Reshaping a helical minibinder against a Fusarium fucose-specific lectin

The starting design is a 63-residue minibinder that lays its third helix across strands, loops and a short helical stretch of the fucose-specific lectin from Fusarium. All structures here are models, and whether binding goes up or down is a computed prediction that no experiment has checked.

Target sequence: MGITLPEDVVAIDTGNKSLLFYVAPDDNSDNRLSYLESPNQTGVGNYSVVKIESARDTRENKTKNIIVSNQNKQVAAITWKGSQGTEIRVYYVSRGSELLREVCKSGDSDWYIGALSYYADISNPFKIVPGTSISASVNKISDSDYNLRVFAVEEGKAIKGNNQIYVYKFKHEKQSNQYTWDGGSISSKITEY

Starting binder: SLREFLEKNGFNEEEIRSLESERNAIEEKFRKAGISLDSDRFKQAIAVFWAKIMQLIREKRRQ

Predicted structure:
Amino acid sequence: MGITLPEDVVAIDTGNKSLLFYVAPDDNSDNRLSYLESPNQTGVGNYSVVKIESARDTRENKTKNIIVSNQNKQVAAITWKGSQGTEIRVYYVSRGSELLREVCKSGDSDWYIGALSYYADISNPFKIVPGTSISASVNKISDSDYNLRVFAVEEGKAIKGNNQIYVYKFKHEKQSNQYTWDGGSISSKITEY
Amino acid sequence: SLREFLEKNGFNEEEIRSLESERNAIEEKFRKAGISLDSDRFKQAIAVFWAKIMQLIREKRRQ
């Protein structure tokens, strides 16, 4: 039994701790979300392993297993300070469906399934091309306005044989007080063949 | 509004009342827990609720 380094790592700093997210197999060779957590605010010392093997499905009021794709072990994570404490979002590709998914932590909460995970199945499934990167960012315009953006390569949206980079946006529609996830291509300027 | 959106998308009165009740229950749950309705956690809960609505619309259009 040897140590296999993860194919991707992504770091965030909550202000209190440094977190390094990655995907690694468990004892059954199922790919799991994990992170290293610093012992302190400075990020110096021995990091602890934390596993995200399950998350709360608040719509169905039950716990769901979180298993990462065998073909796409890329991960993205973002953090910000919210009204309930530190907010963390982690983005990955689920095994089987191969759709973009989201897990969330709000303050001291357990991990819970994010809204993107539900939207990924609906009108235009967010199926991600194997082996491609995921990136994420947050822009808070005001206390009531912010956008979460996730960037990934969506399957089936290729133009002239090229895959396309999509941006998936968390949006507040003020007129209806609606919060949604929706995606659109941004790759036409950077895709070549 | 929620009702107007649902009416435009073919929901009947019983369906609308049920979804309005569900929306109100989410708000009440957060108020009882002392979690602000401006919080990121509440915004996620509302987004999940709207995901359900969009799924129901998709199912109606498949008929």

Just before that helix, the binder's I35 and S39 rest against target Q84. Along the helix, D40 hydrogen bonds to target W80 and Y146, R41 lies against target S106, and Q44 reaches target Y112 and A115. Binder K43, I46 and A47 gather around target Y179, while V48 and A51 meet the target's helical stretch at A115, Y118 and Y119. Further on, W50 touches target Q178, and M54 and R58 touch target I122. Substitutions always refer to the binder, and each trial is built on and compared with the best design so far.

Trial 1 makes Q44Y and Q55V, and predicted affinity falls sharply. Q44 had been leaning on target Y112 and hydrogen bonding to the backbone of A115, whereas Q55 only grazed target I122. The variant cannot be placed reliably, so its contacts are unknown. I suspect position 44, where a rigid ring replaces a flexible, well-engaged amide, but the pair cannot be separated.

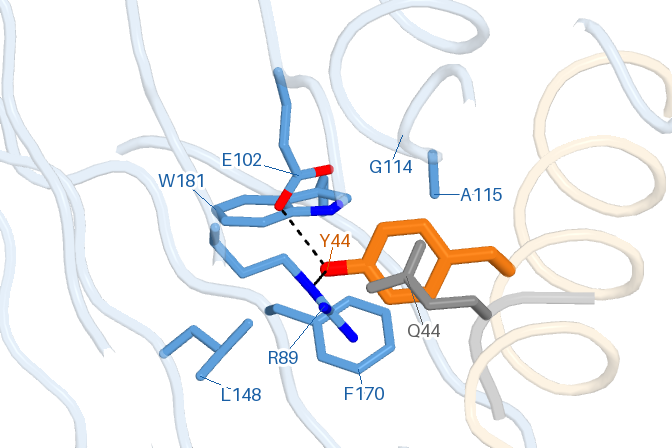
Q44Y near target R89, E102, A115 and F170, with the old side chain in gray, the new one in orange and target residues in blue. In every panel, a dashed line is a polar contact in that particular model; a bond that most other predictions lack is treated as absent in the text.

Trial 2, with S39V and A51R, is predicted to be highly deleterious. S39 sat against target Q84, and A51 lay close enough to target Y119 for its backbone to hydrogen bond with it. No dependable model of the new complex emerges. A long, charged arginine plausibly has no room where a methyl group sat, though the branched valine in the loop may also matter.

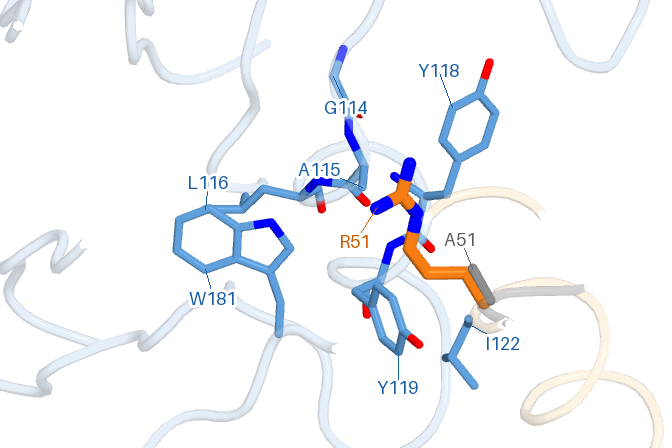
A51R overlaid on the earlier design's pose, beside target A115, Y118, Y119 and I122.

Trial 3 pairs D40E with R41G, and predicted affinity decreases. D40 made its hydrogen bonds to target W80 and Y146 while sitting near E87, another acid. Glutamate keeps that like charge and adds length, and glycine removes the side chain that touched target S106 while making the helix more flexible. Either could hurt, but the binding mode is too uncertain to tell.

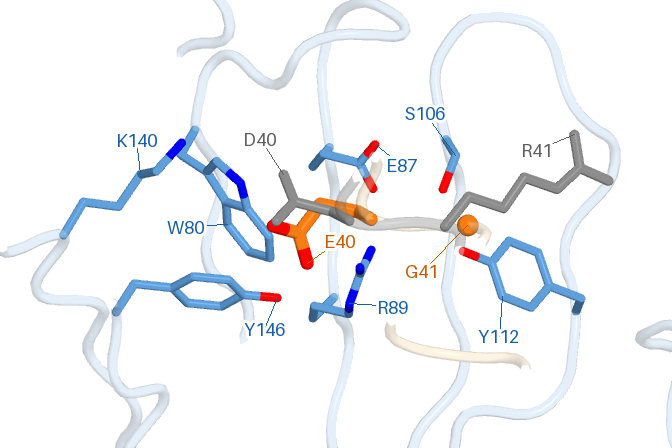
D40E and R41G overlaid on the earlier design's pose, with target W80, E87, S106 and Y146.

In trial 4, I35T and Q44S are predicted to impair binding severely. Both shrink a side chain that touched the target, I35 at Q84 and Q44 at Y112 and A115. The variant's placement is unreliable, but serine is probably too short to do what glutamine did, and threonine offers less hydrophobic surface than isoleucine.

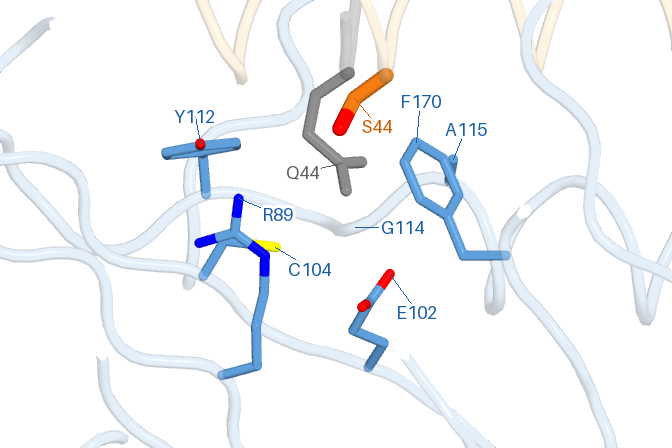
Q44S among target R89, C104, Y112 and A115.

Trial 5 combines Q44D, A47E, W50F and A51S, which together are predicted to be very damaging. Aspartate shortens position 44, glutamate puts a charge where A47 nestled against target F170 and Y179, phenylalanine reduces the ring against target Q178, and serine adds a hydroxyl beside target Y119. With so many changes and no trustworthy structure, none can be singled out. The starting design remains the best design so far.

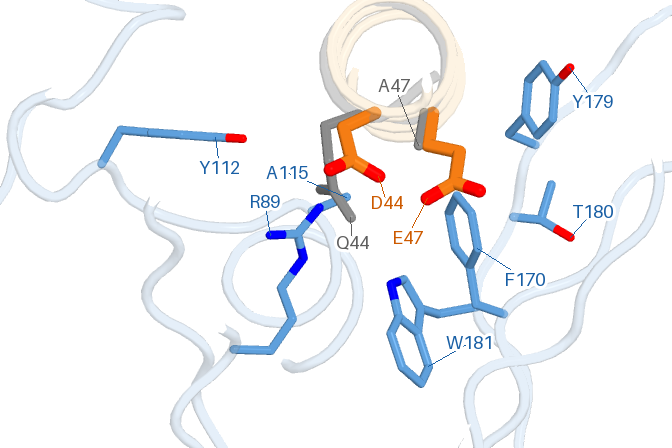
Q44D and A47E overlaid on the earlier design's pose, near target R89, Y112, F170 and Y179.

Trial 6 introduces D40A and M54Q, and predicted affinity rises. A40 gives up the hydrogen bonds to target W80 and Y146, but still touches E87 and Y146 and no longer holds a negative charge next to E87. Q54 lies against target I122, as methionine did. Elsewhere, binder S1 gains a backbone hydrogen bond with target Q175, I46 reaches Q178, and the backbone of A47 bonds to Y119. My reading is that relieving the repulsion outweighs the lost hydrogen bonds, although M54Q may share the credit. Both substitutions are carried forward.

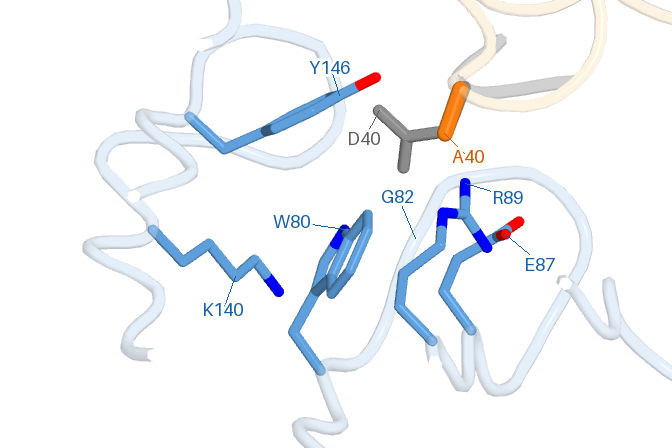
D40A beside target W80, E87 and Y146.

Trial 7 tests Q44M and A47G, and brings a large drop in predicted affinity. In the best design so far, Q44 touches target C104 and Y112 and bonds to the A115 backbone, while A47 sits against target F170 and Y179. Methionine has similar reach to glutamine but lacks its polar tip, and glycine takes away the methyl group. The model does not settle on a clear arrangement, so these are only candidate causes.

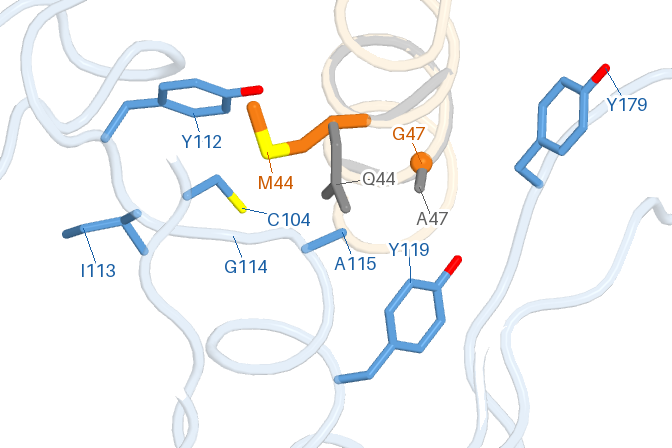
Q44M and A47G overlaid on the earlier design's pose, with target C104, Y112, A115 and Y179.

With A40E and Q54H in trial 8, predicted affinity decreases steeply. A40 fitted against target E87 and Y146, and Q54 against target I122; where their replacements sit is unclear. This is the second setback involving glutamate at 40, which fits the idea that an acid is unwelcome beside E87. Histidine at 54 remains a possible contributor.

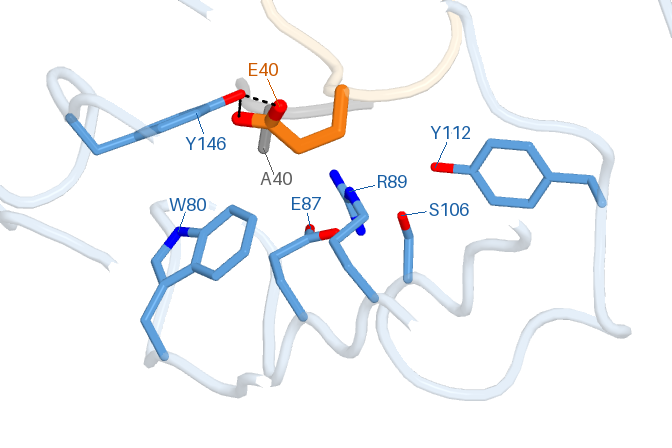
A40E among target W80, E87, R89 and Y146.

Trial 9 makes Q44E, A47G, Q55E and R58T, a set predicted to improve binding. E44 keeps the contacts with target C104, Y112 and the A115 backbone and adds a salt bridge to R89, despite the nearby negative charge of E102. E55, where glutamine hardly reached the target, forms a salt bridge with target R59 and rests on I122. There are losses too: G47 only skims the surface, binder T58 lacks the hydrogen bond arginine made to the target's I122 backbone, and the bond from binder S1 to target Q175 disappears.

The likeliest explanation is that pairing acids with the target's arginines more than repays those losses. Glutamate also preserves glutamine's length, which the aspartate in trial 5 did not. Since A47G appears both here and in trial 7, methionine at 44 becomes the stronger suspect there, though glycine is not thereby shown to help. All four substitutions are kept.

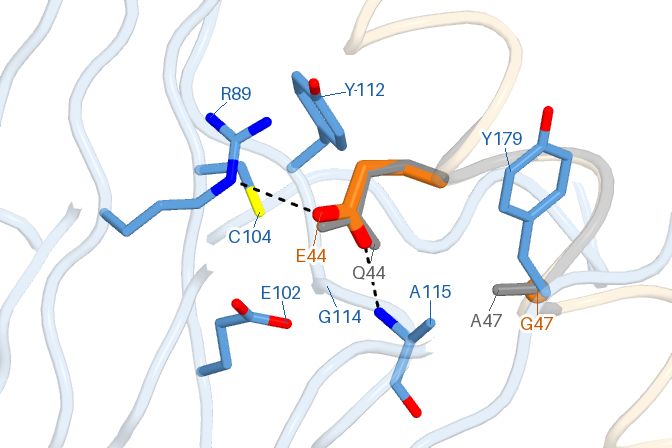
Q44E and A47G with target R89, E102, Y112, A115 and Y179.

Trial 10 brings R41Q and I46M, and the pair is predicted to be beneficial. Q41 retains the contact with target S106, adds one with Y112 and hydrogen bonds to Q84. M46 lies against target Y179, as isoleucine did. Binder F5 also comes onto target Q178, S39 returns to Q84, and W50 bonds to the backbone of N177. A neutral amide seems to suit the polar edge around Q84, and flexible methionine may let its neighbours settle, but neither is tested alone. This becomes the best design so far.

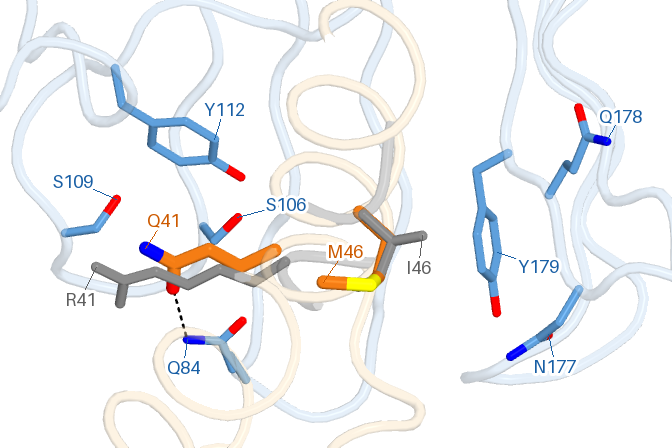
R41Q and I46M with target Q84, S106, Y112 and Y179.

In trial 11, F5L, E44H, K52F and E55Q lower predicted affinity greatly. H44 still touches target Y112, meets G114 and hydrogen bonds to the target's T58, but loses the R89 salt bridge and the A115 backbone bond. Q55 gives up the salt bridge to target R59. F52 now lies against that arginine, which lysine scarcely reached, while L5 draws back from target Q178 and Q41 leaves Y112. The new contacts are probably poor compensation for the lost charge pairs.

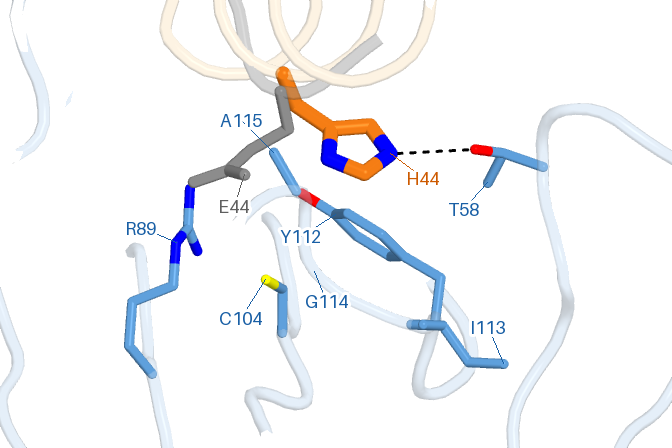
E44H near target T58, R89, Y112 and G114.

Trial 12 applies F5E, Q41M, E44T and M46Y, and is predicted to be strongly deleterious. T44 touches target Y112 and G114 but makes neither the R89 salt bridge nor the A115 bond. M41 covers much the same surface as glutamine without the hydrogen bond to target Q84. Y46 stays on target Y179, E5 has little contact with Q178, and binder K43 slips off F170. Much of the packing survives, which suggests that the missing polar interactions account for a good part of the decline.

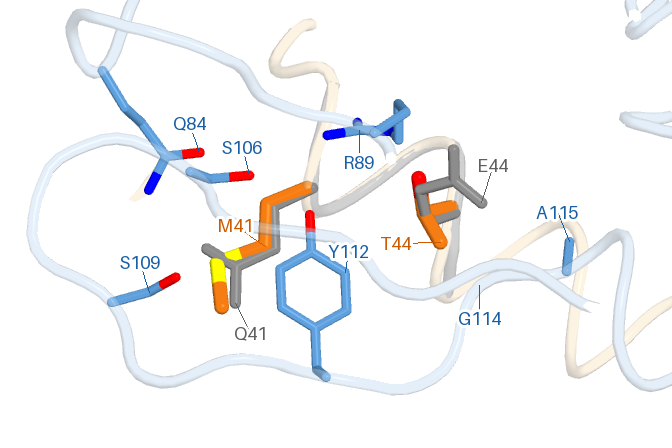
E44T and Q41M with target Q84, R89, S106 and Y112.

For trial 13, V48M and A51W, predicted affinity falls a long way. V48 sat among target R59, A115 and Y118, and A51 against Y118 and Y119. No credible pose is found for the variant. Enlarging both residues, about a turn apart, probably props the helix away from a surface it needs to approach closely.

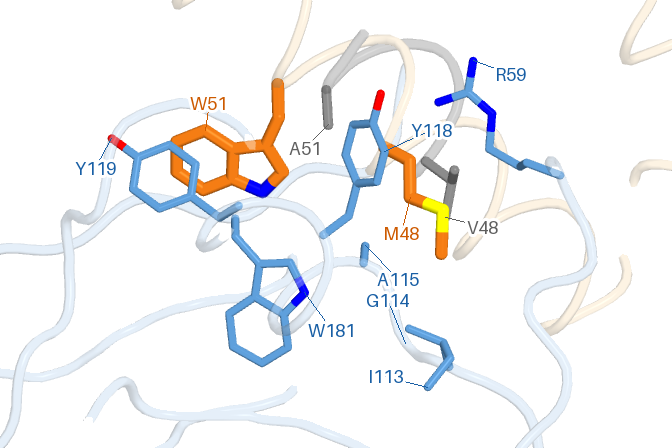
A51W and V48M beside target R59, A115, Y118 and Y119.

Trial 14 makes A40S and E44K, which are predicted to damage binding badly. Serine is a modest change beside target E87 and Y146, whereas lysine reverses the charge that paired with target R89. Repulsion from that arginine is the natural guess, even with the acidic E102 nearby, but the complex is modelled too uncertainly to confirm it.

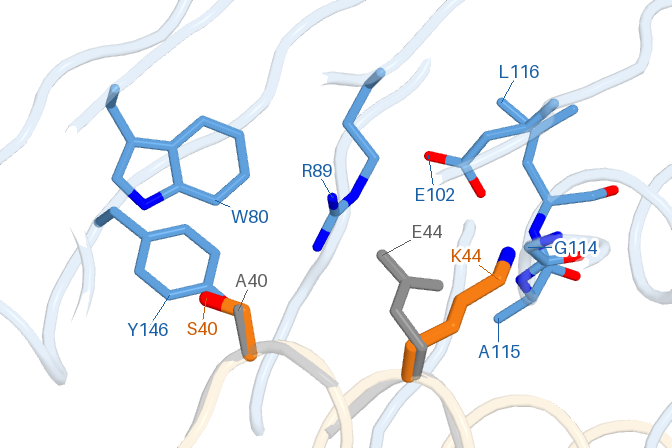
E44K and A40S overlaid on the earlier design's pose, with target W80, R89, E102 and Y146.

In trial 15, M46H and K52D cause a large decrease in predicted affinity. Locally both look reasonable: H46 touches target N177 as well as Y179, and D52 gains a salt bridge with target R59. Elsewhere, however, binder F5 leaves target Q178, I35 leaves Q84, and W50 loses its bond to the N177 backbone. The new contacts alone do not explain the result; a shift in how the binder sits may cost more than the salt bridge earns.

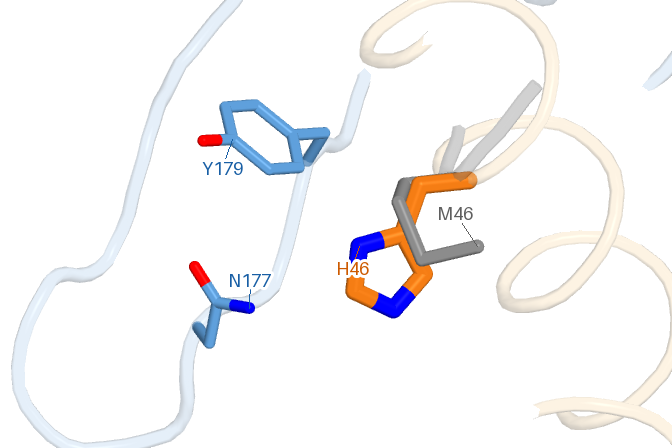
M46H next to target N177 and Y179.

The best design overall is the one from trial 10, carrying D40A, R41Q, Q44E, I46M, A47G, M54Q, Q55E and R58T. Its interface is modelled with confidence, and its predicted affinity is far above that of the starting design.

Final binder: SLREFLEKNGFNEEEIRSLESERNAIEEKFRKAGISLDSAQFKEAMGVFWAKIQELITEKRRQ

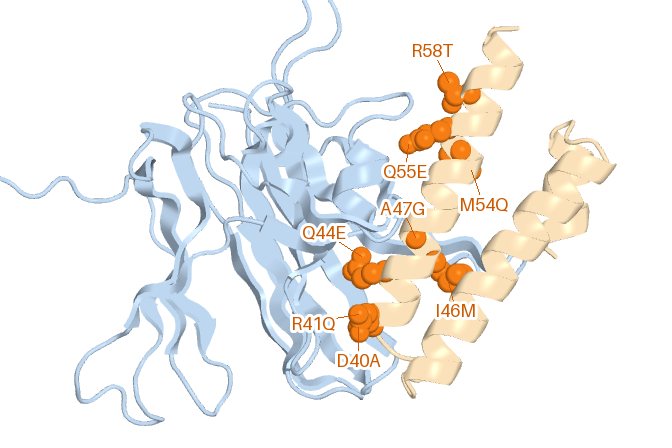
The whole final complex, with the target in pale blue, the binder in pale orange and side chains that differ from the start as orange spheres.

For this target, the predictions favor a closely seated helix with well-placed acids: glutamate at binder position 44, reaching target R89 and the A115 backbone, and glutamate at 55, facing target R59. They favor alanine at 40 beside target E87, and glutamine at 41 to hydrogen bond with target Q84. Positions 47, 48 and 51 do best kept compact, as glycine, valine and alanine, next to the target's A115, Y118 and Y119. Binder K43 and M46 cover target Y179, F5 and W50 hold the loop and strand edge around target N177 and Q178, and Q54 rests on target I122.

The predictions argue against an acid at 40, a shorter, aromatic, hydrophobic or positive residue at 44, rings at 46 and anything larger than alanine at 51. They also warn that an extra salt bridge is no gain if established contacts go with it. Every trial changes several residues at once, so these preferences are inferences from combinations, best supported at positions 44, 40 and 51.